Substitutions in an antibody Fv against a bacterial FDX-ACB domain

A tryptophan, the only one in the domain, lies on a strand among charged and hydrophobic neighbours at the site considered here. The target is the FDX-ACB domain of the phenylalanine--tRNA ligase beta subunit from Bdellovibrio bacteriovorus, and the binder is an antibody Fv. Nothing here comes from an assay: the structures and all effects on binding are a model's predictions.

Target sequence: SKFPIVERDFAFVMPKALKVGDVLKDIRKAGAGLLLNVDVFDLYEGEKMEAGKKSVAIRIWLQDKNATLQETQINETTTKILESLKKNFDLSVR

Starting design: VH: EVQLVQSGAEVKKPGASVKVSCKASGYTFTNQEVHWVRQAPGQGLEWIGYIFVSSSITTYRRKFQGRVTMTADTSTSTVYMELSSLRSEDTAVYYCARYPRLGFRRTLGYWGQGTLVTVSS VL: DVQVTQSPSSLSASVGDRVTITCRSSQSLYEPYGISHFSWYLHKPGKAPQLLIYEVSKRASGVPDRFSGSGSGTDFTLTISSLQPEDFATYYCQQHLNGRLTFGQGTKVEIK

Predicted complex (target, then binder):
């Protein structure tokens, strides 16, 4: 596409047992419309973490195929995603 | 140990293309971003763009859009940057660099050794 | 595009001096959902750039404690508390926003 891609990064502390694939699936659903892609780009499960927890860094790529994204659209989409993750997984941005 | 090893120096004519390689070792290749930065003689550092290896999504500085293509080959852990329609102003040392975005991990700041590309008539 | 203006373009100082280099971004670098991505690099001829400071104020591994970074919003500072002979180099600030990096134009530090 000829329109700029916008990216945003988030870090979450989550239970080790929580499947990151389920989190990514929820992000894709909540970000539908503007979400081009989502992926994990860092993961930490070392001894410095609280027992039973992991730290997951997730990047989203947003694009509107018809126009340059406006800041309000970006904020609305990221808010929808973060609210969905809070509701469905009790995740908050660290 | 994380290492980025780049291909050797190149001499090109105006209008040609150049493809610089950057081979990675010592870290998981697929979930990483690789940036390219150049420095022309007497000039400062100039960011060209990056590729996120697992998705091949790229972001380029606007002045290079249409002339640069970044690709990744996961089987060889190598990223490539191709710059086309070369001009004398493209003479520079080209660096690949890994620049993680998260603060809960130490930013390692790994840079390749640089590749001199000379464009001359 | 974000512009990053670095000041001064060059300076000359004596060993032991306190040196301050500033950068100003044309846009705020605050990311309410993310990590501050403001960094400082040292670059000497014939070598790859070396990361000094990341995330505004964190020193990279092996960087002496005489180097410190500070700032927020649009204004950022690198301080060398007591300049050493090995500190002559060109220093670059670098910001990141929306997947794009922008370097300042550089500050050449020369030792008297």

Numbering is sequential along each chain. Binder residues are marked VH or VL, and all others belong to the target. Each round alters the parent, meaning the best design so far.

Q: In round 1, what does VH Q32L in CDR-H1 do?

A: It is predicted to be tolerated, and the parent stays. Neither glutamine nor leucine holds a lasting contact with the target. Nearby, VH Tyr27 gains a hydrogen bond to Asp42 and VH Asn31 one to the Val40 backbone, without a net benefit.

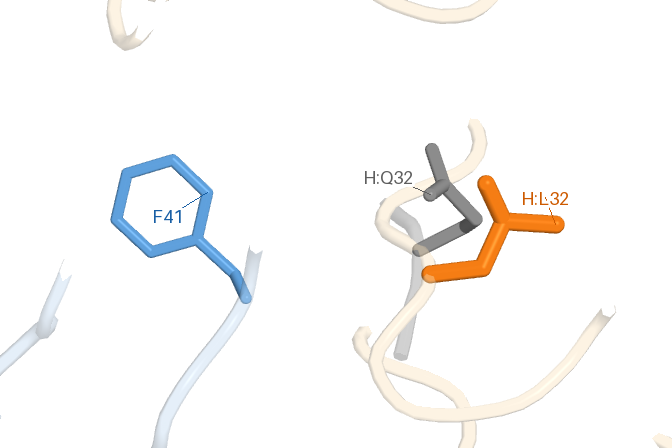
VH Q32L is shown with target Phe41, the old side chain in gray, the new in orange and the target in blue. In every panel, a dashed line is a polar contact in that particular model; some don't hold up in repeat predictions, and the text doesn't count them.

Q: How does VH F104E + VL N98D, in CDR-H3 and CDR-L3, fare in round 2?

A: The predicted effect is probably negative, and the pair is dropped. In the parent, VH Phe104 rests against Ala11 and Ala57, and VL Asn98 hydrogen-bonds to Arg8. The variant cannot be placed reliably, so its contacts are unknown and neither substitution can be singled out.

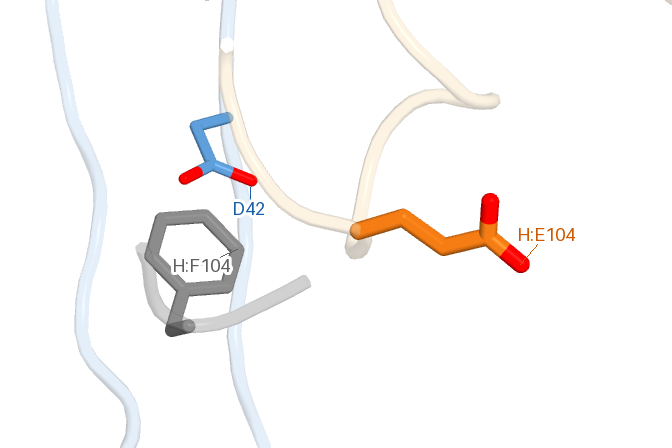
VH F104E appears with target Asp42, the old binder laid onto the new pose.

Q: Round 3 tries VH S55H + VL G99R, in CDR-H2 and CDR-L3. What follows?

A: This variant is expected to be a weaker binder and is set aside. VH Ser55 only grazes Asn37 and Trp61, as VL Gly99 does Glu7. Larger side chains may crowd these spots, but without a dependable pose that remains a guess.

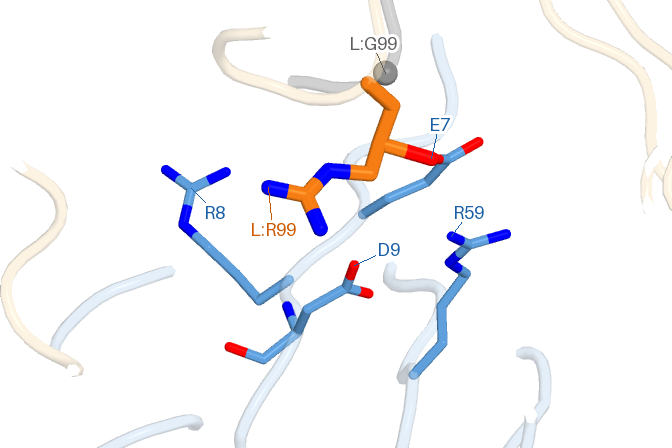
VL G99R is drawn with target Glu7, Arg8, Asp9 and Arg59.

Q: What happens in round 4, with VH F104E alone?

A: There is no clear predicted gain or loss, so the parent stands. The ring's contacts with Ala11 and Ala57 disappear, the binder shifts, and VH Glu104 and VH Gly103 form backbone hydrogen bonds with Leu43. VH Tyr99 replaces VH Phe52 against Phe41. The rearrangement may compensate for the missing ring.

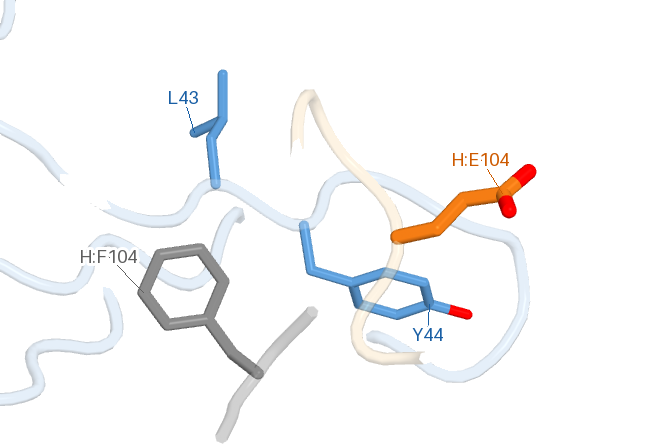
VH F104E appears with target Leu43 and Tyr44, the old binder laid onto the new pose.

Q: Round 5 shortens an acidic side chain in CDR-H1 with VH E33D. What is the effect?

A: It brings a predicted gain, and the variant becomes the parent. Both glutamate and aspartate form a salt bridge with Arg59, and VH Asn31 now hydrogen-bonds to the Val40 backbone. Being one methylene shorter, aspartate may keep the charge pair while letting the loop sit more comfortably against the strands.

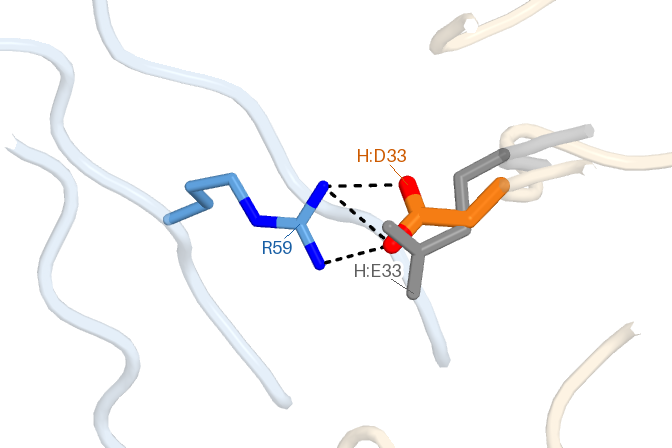
VH E33D is shown with target Arg59.

Q: What comes of VH P100Y, within CDR-H3, in round 6?

A: It is predicted to be damaging and is not kept. Neither residue touches the target steadily. VH Arg101 gains contacts with Asp42 and Leu43, and VH Arg62 with Pro4, while VH Asn31 loses its bond to Val40. Proline restricts the backbone, so its value may lie in shaping the loop.

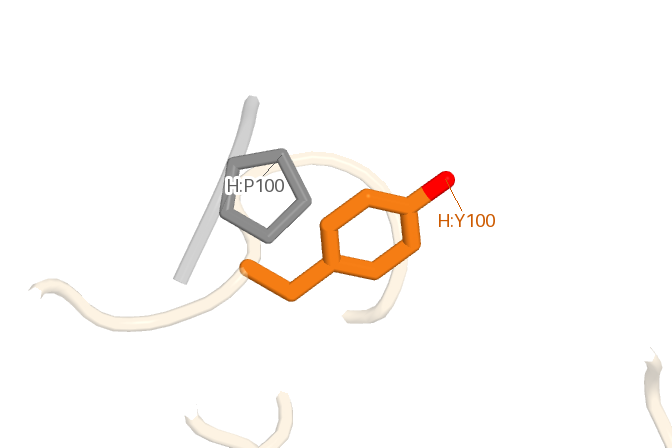
VH P100Y is shown with no target residue close enough to draw.

Q: Round 7 combines VH S54Q + VH R106Y, in CDR-H2 and CDR-H3. How does it compare?

A: The predicted effect is neutral, leaving the parent in place. VH Gln54 hydrogen-bonds to Asp39, which the serine only brushed. VH Tyr106 gives up the arginine's salt bridges with Glu7 and Asp9 and merely skims Asp42. However, the pose shifts and VH Arg101 takes over both bridges, which may cushion the change.

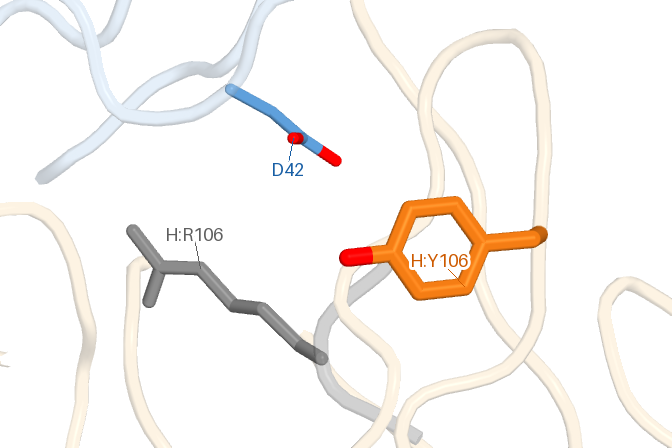
VH R106Y appears with target Asp42, the old binder laid onto the new pose.

Q: In round 8, what does an aromatic ring do in CDR-H1, through VH D33Y?

A: The result is a predicted loss, so the aspartate stays. Tyrosine is bulky and lacks the charge that VH Asp33 uses to pair with Arg59. Losing that salt bridge is a plausible cause, although the variant has no trustworthy pose to inspect.

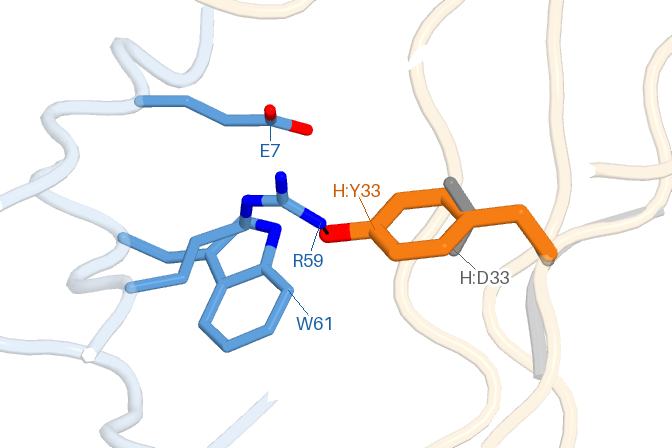
VH D33Y appears with target Glu7, Arg59 and Trp61, the old binder laid onto the new pose.

Q: Round 9 takes VL N98D by itself. What is predicted?

A: The variant is expected to bind about as well as the parent and is not adopted. A hydrogen bond to Arg8 becomes a salt bridge, while contacts with Val6 and the Glu7 backbone persist. Elsewhere, VH Arg106 loses its bridge to Glu7 and VH Arg105 approaches the like-charged Arg94, possibly offsetting the new pair.

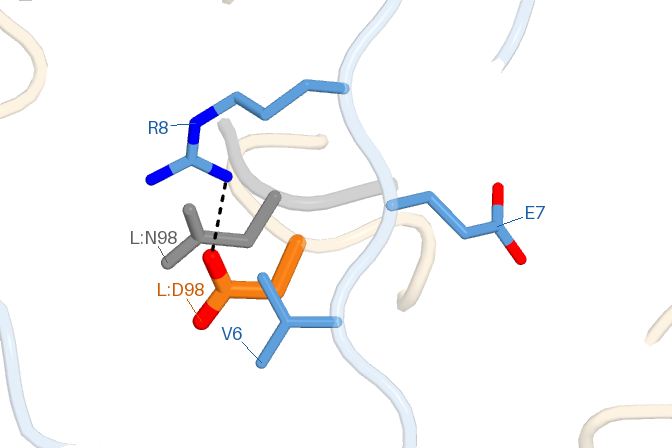
VL N98D is drawn with target Val6, Glu7 and Arg8.

Q: What about VH S55N + VH F104E, in CDR-H2 and CDR-H3, in round 10?

A: The pair is predicted to be advantageous, and both substitutions are carried forward. VH Asn55 lightly touches Asn37 and Trp61, where this parent's serine has no lasting contact. VH position 104 has no steady partner before or after, though VH Arg105 now lies against Phe41. These modest changes do not explain the result, and neither substitution can claim it alone.

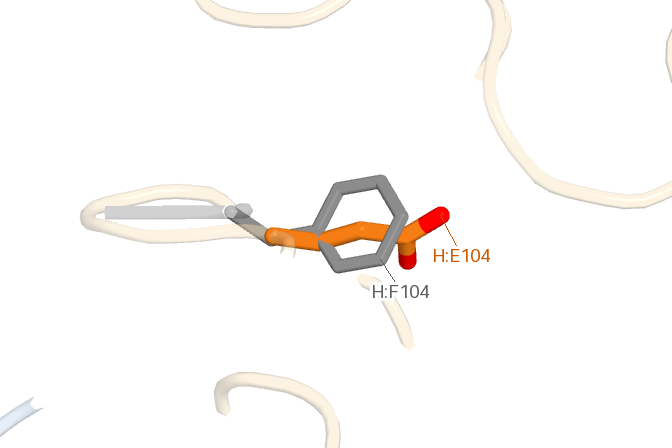
VH F104E is shown with the old binder laid onto the new pose and no target residue close enough to draw.

Q: Round 11 pairs VH S56G + VL N98D, in CDR-H2 and CDR-L3. How does it do?

A: Predicted binding is essentially unchanged, and so the parent remains. VH position 56 makes no lasting contact as either residue. VL Asp98 again turns the hydrogen bond with Arg8 into a salt bridge, suggesting that a neutral polar partner already serves this arginine adequately.

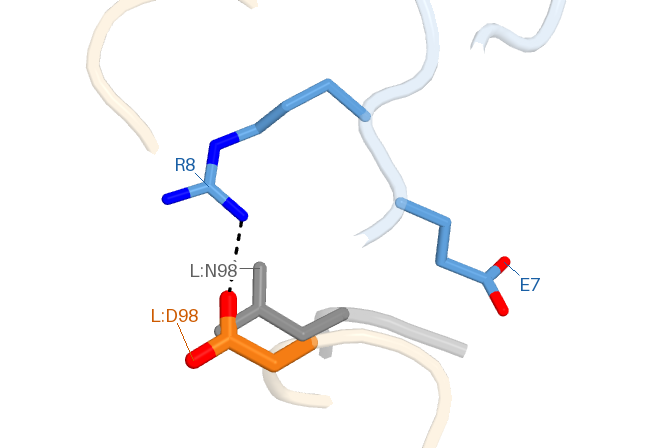
VL N98D is shown with target Glu7 and Arg8.

Q: In round 12, VH D33V places a small branched side chain in CDR-H1. What results?

A: A large predicted loss follows, and the variant is discarded. Valine still touches Arg59 but cannot form the aspartate's salt bridge. VH Asn31 also loses a hydrogen bond to Asp39, and VH Arg106 its bridge to Glu7. A new hydrogen bond from VH Tyr99 to Arg59 does not make up the difference. Together, the variants at VH position 33 imply that negative charge matters there.

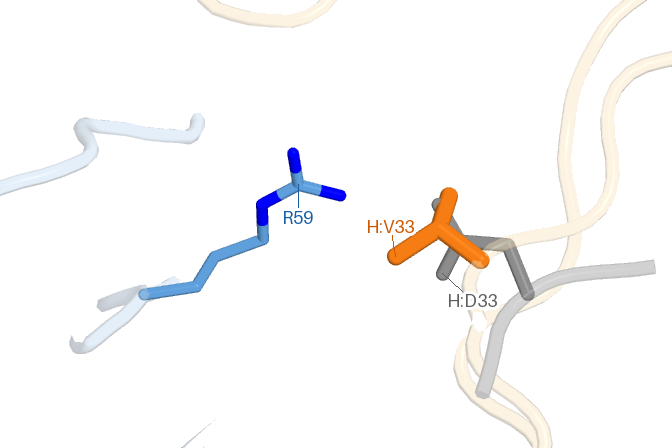
VH D33V is drawn with target Arg59.

Q: How does VH Y50K + VL I35L, in CDR-H2 and CDR-L1, fare in round 13?

A: This design is expected to be a stronger binder and becomes the parent. VH Tyr50 hydrogen-bonds to Glu7 and Trp61, whereas the lysine forms a salt bridge with Glu7, despite lying near the positive Arg59. VL position 35 has no steady contact either way. The new charge pair is a plausible explanation, but neither substitution is tested separately.

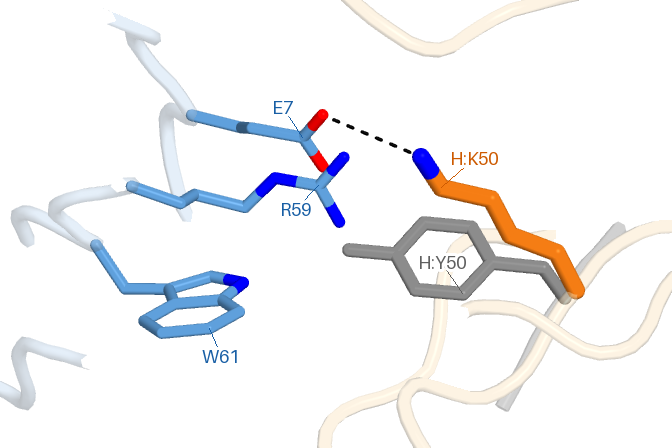
VH Y50K is shown with target Glu7, Arg59 and Trp61.

Q: Round 14 introduces VH I57Y + VH R105Y, in CDR-H2 and CDR-H3. What do the tyrosines do?

A: They are predicted to be tolerated, without displacing the parent. VH Tyr57 keeps the isoleucine's contacts with Ile5 and Trp61 and trades Asn37 for Leu36. VH Tyr105 lies against Phe41, Asp42 and Ala57, where arginine only grazed Asp42. The added packing may be cancelled by losses, as VH Phe52 and VH Ser54 let go of Asp39 and VH Arg106 loses its bridge to Glu7.

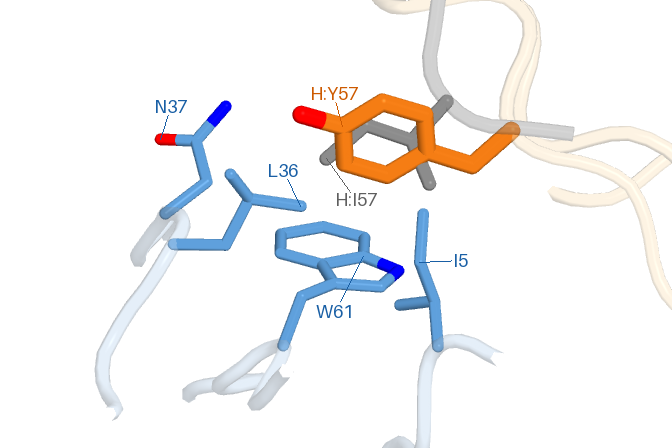
VH I57Y is drawn with target Ile5, Leu36, Asn37 and Trp61.

Q: What happens when VH E104N removes a charge from CDR-H3 in round 15?

A: The predicted effect is neither positive nor negative, and glutamate is retained. In this parent, VH Glu104 hydrogen-bonds to target Ser55 and forms a salt bridge with Arg94. Asparagine keeps only the hydrogen bond, while the VL Gly34 backbone picks up Arg94, so the bridge seems replaceable.

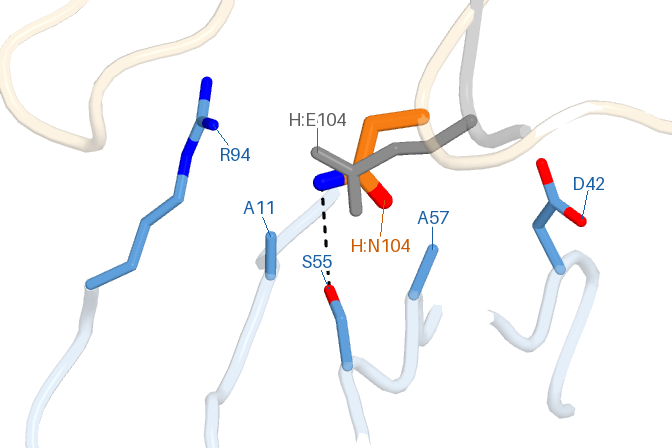
VH E104N is shown with target Ala11, Asp42, Ser55, Ala57 and Arg94.

Q: Round 16 makes VH R106M + VL Y33L, in CDR-H3 and CDR-L1. What is the outcome?

A: Predicted binding stays about level, and the parent is kept. Methionine exchanges salt bridges with Glu7 and Asp9 for packing against Asp9 and Phe41, and removes a positive charge near Arg59. VL Leu33 keeps the tyrosine's contact with Phe10, leaves Leu82, and reaches Ala11, Val93 and Arg94. VH Phe52 and VH Ser54 again lose Asp39, so the changes may balance.

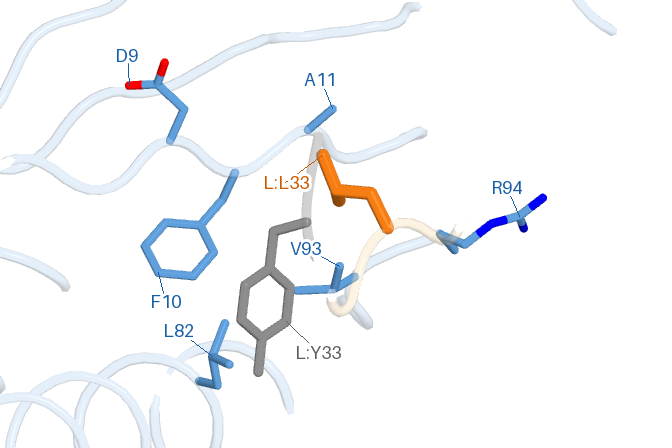
VL Y33L is drawn with target Asp9, Phe10, Ala11, Leu82, Val93 and Arg94.

The best design overall comes from round 13 and carries VH E33D + VH Y50K + VH S55N + VH F104E + VL I35L. It shows a large predicted gain over the start, with moderate confidence in its modelled interface.

Final design: VH: EVQLVQSGAEVKKPGASVKVSCKASGYTFTNQDVHWVRQAPGQGLEWIGKIFVSNSITTYRRKFQGRVTMTADTSTSTVYMELSSLRSEDTAVYYCARYPRLGERRTLGYWGQGTLVTVSS VL: DVQVTQSPSSLSASVGDRVTITCRSSQSLYEPYGLSHFSWYLHKPGKAPQLLIYEVSKRASGVPDRFSGSGSGTDFTLTISSLQPEDFATYYCQQHLNGRLTFGQGTKVEIK

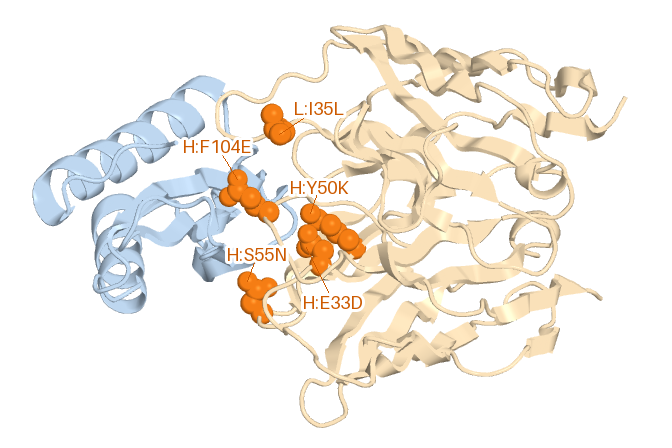
The final complex is shown with the target in pale blue, the binder in pale orange and the side chains that differ from the start as orange spheres.

The predictions favor, above all, an acidic side chain at VH position 33 facing Arg59, with aspartate ahead of glutamate. Beside it, the favored design meets Glu7 and Asp9 with the positive VH Lys50 and VH Arg106, although the lysine's benefit is seen only in a pair and the arginine can be replaced when other contacts form.

Aromatic and hydrophobic side chains supply the packing: VH Phe52 against Phe41 and Trp61, VH Ile57 against Ile5 and Trp61, and VL Tyr33 against Phe10 and Leu82. The small polar VH Asn31 and VH Ser54 hydrogen-bond to Asp39, while VH position 104 accepts several kinds of residue.

The predictions argue against valine or tyrosine at VH position 33, tyrosine in place of VH Pro100, and the bulkier pair VH S55H + VL G99R. They also give little reason to add a charge opposite Arg8, or extra packing that costs existing polar contacts.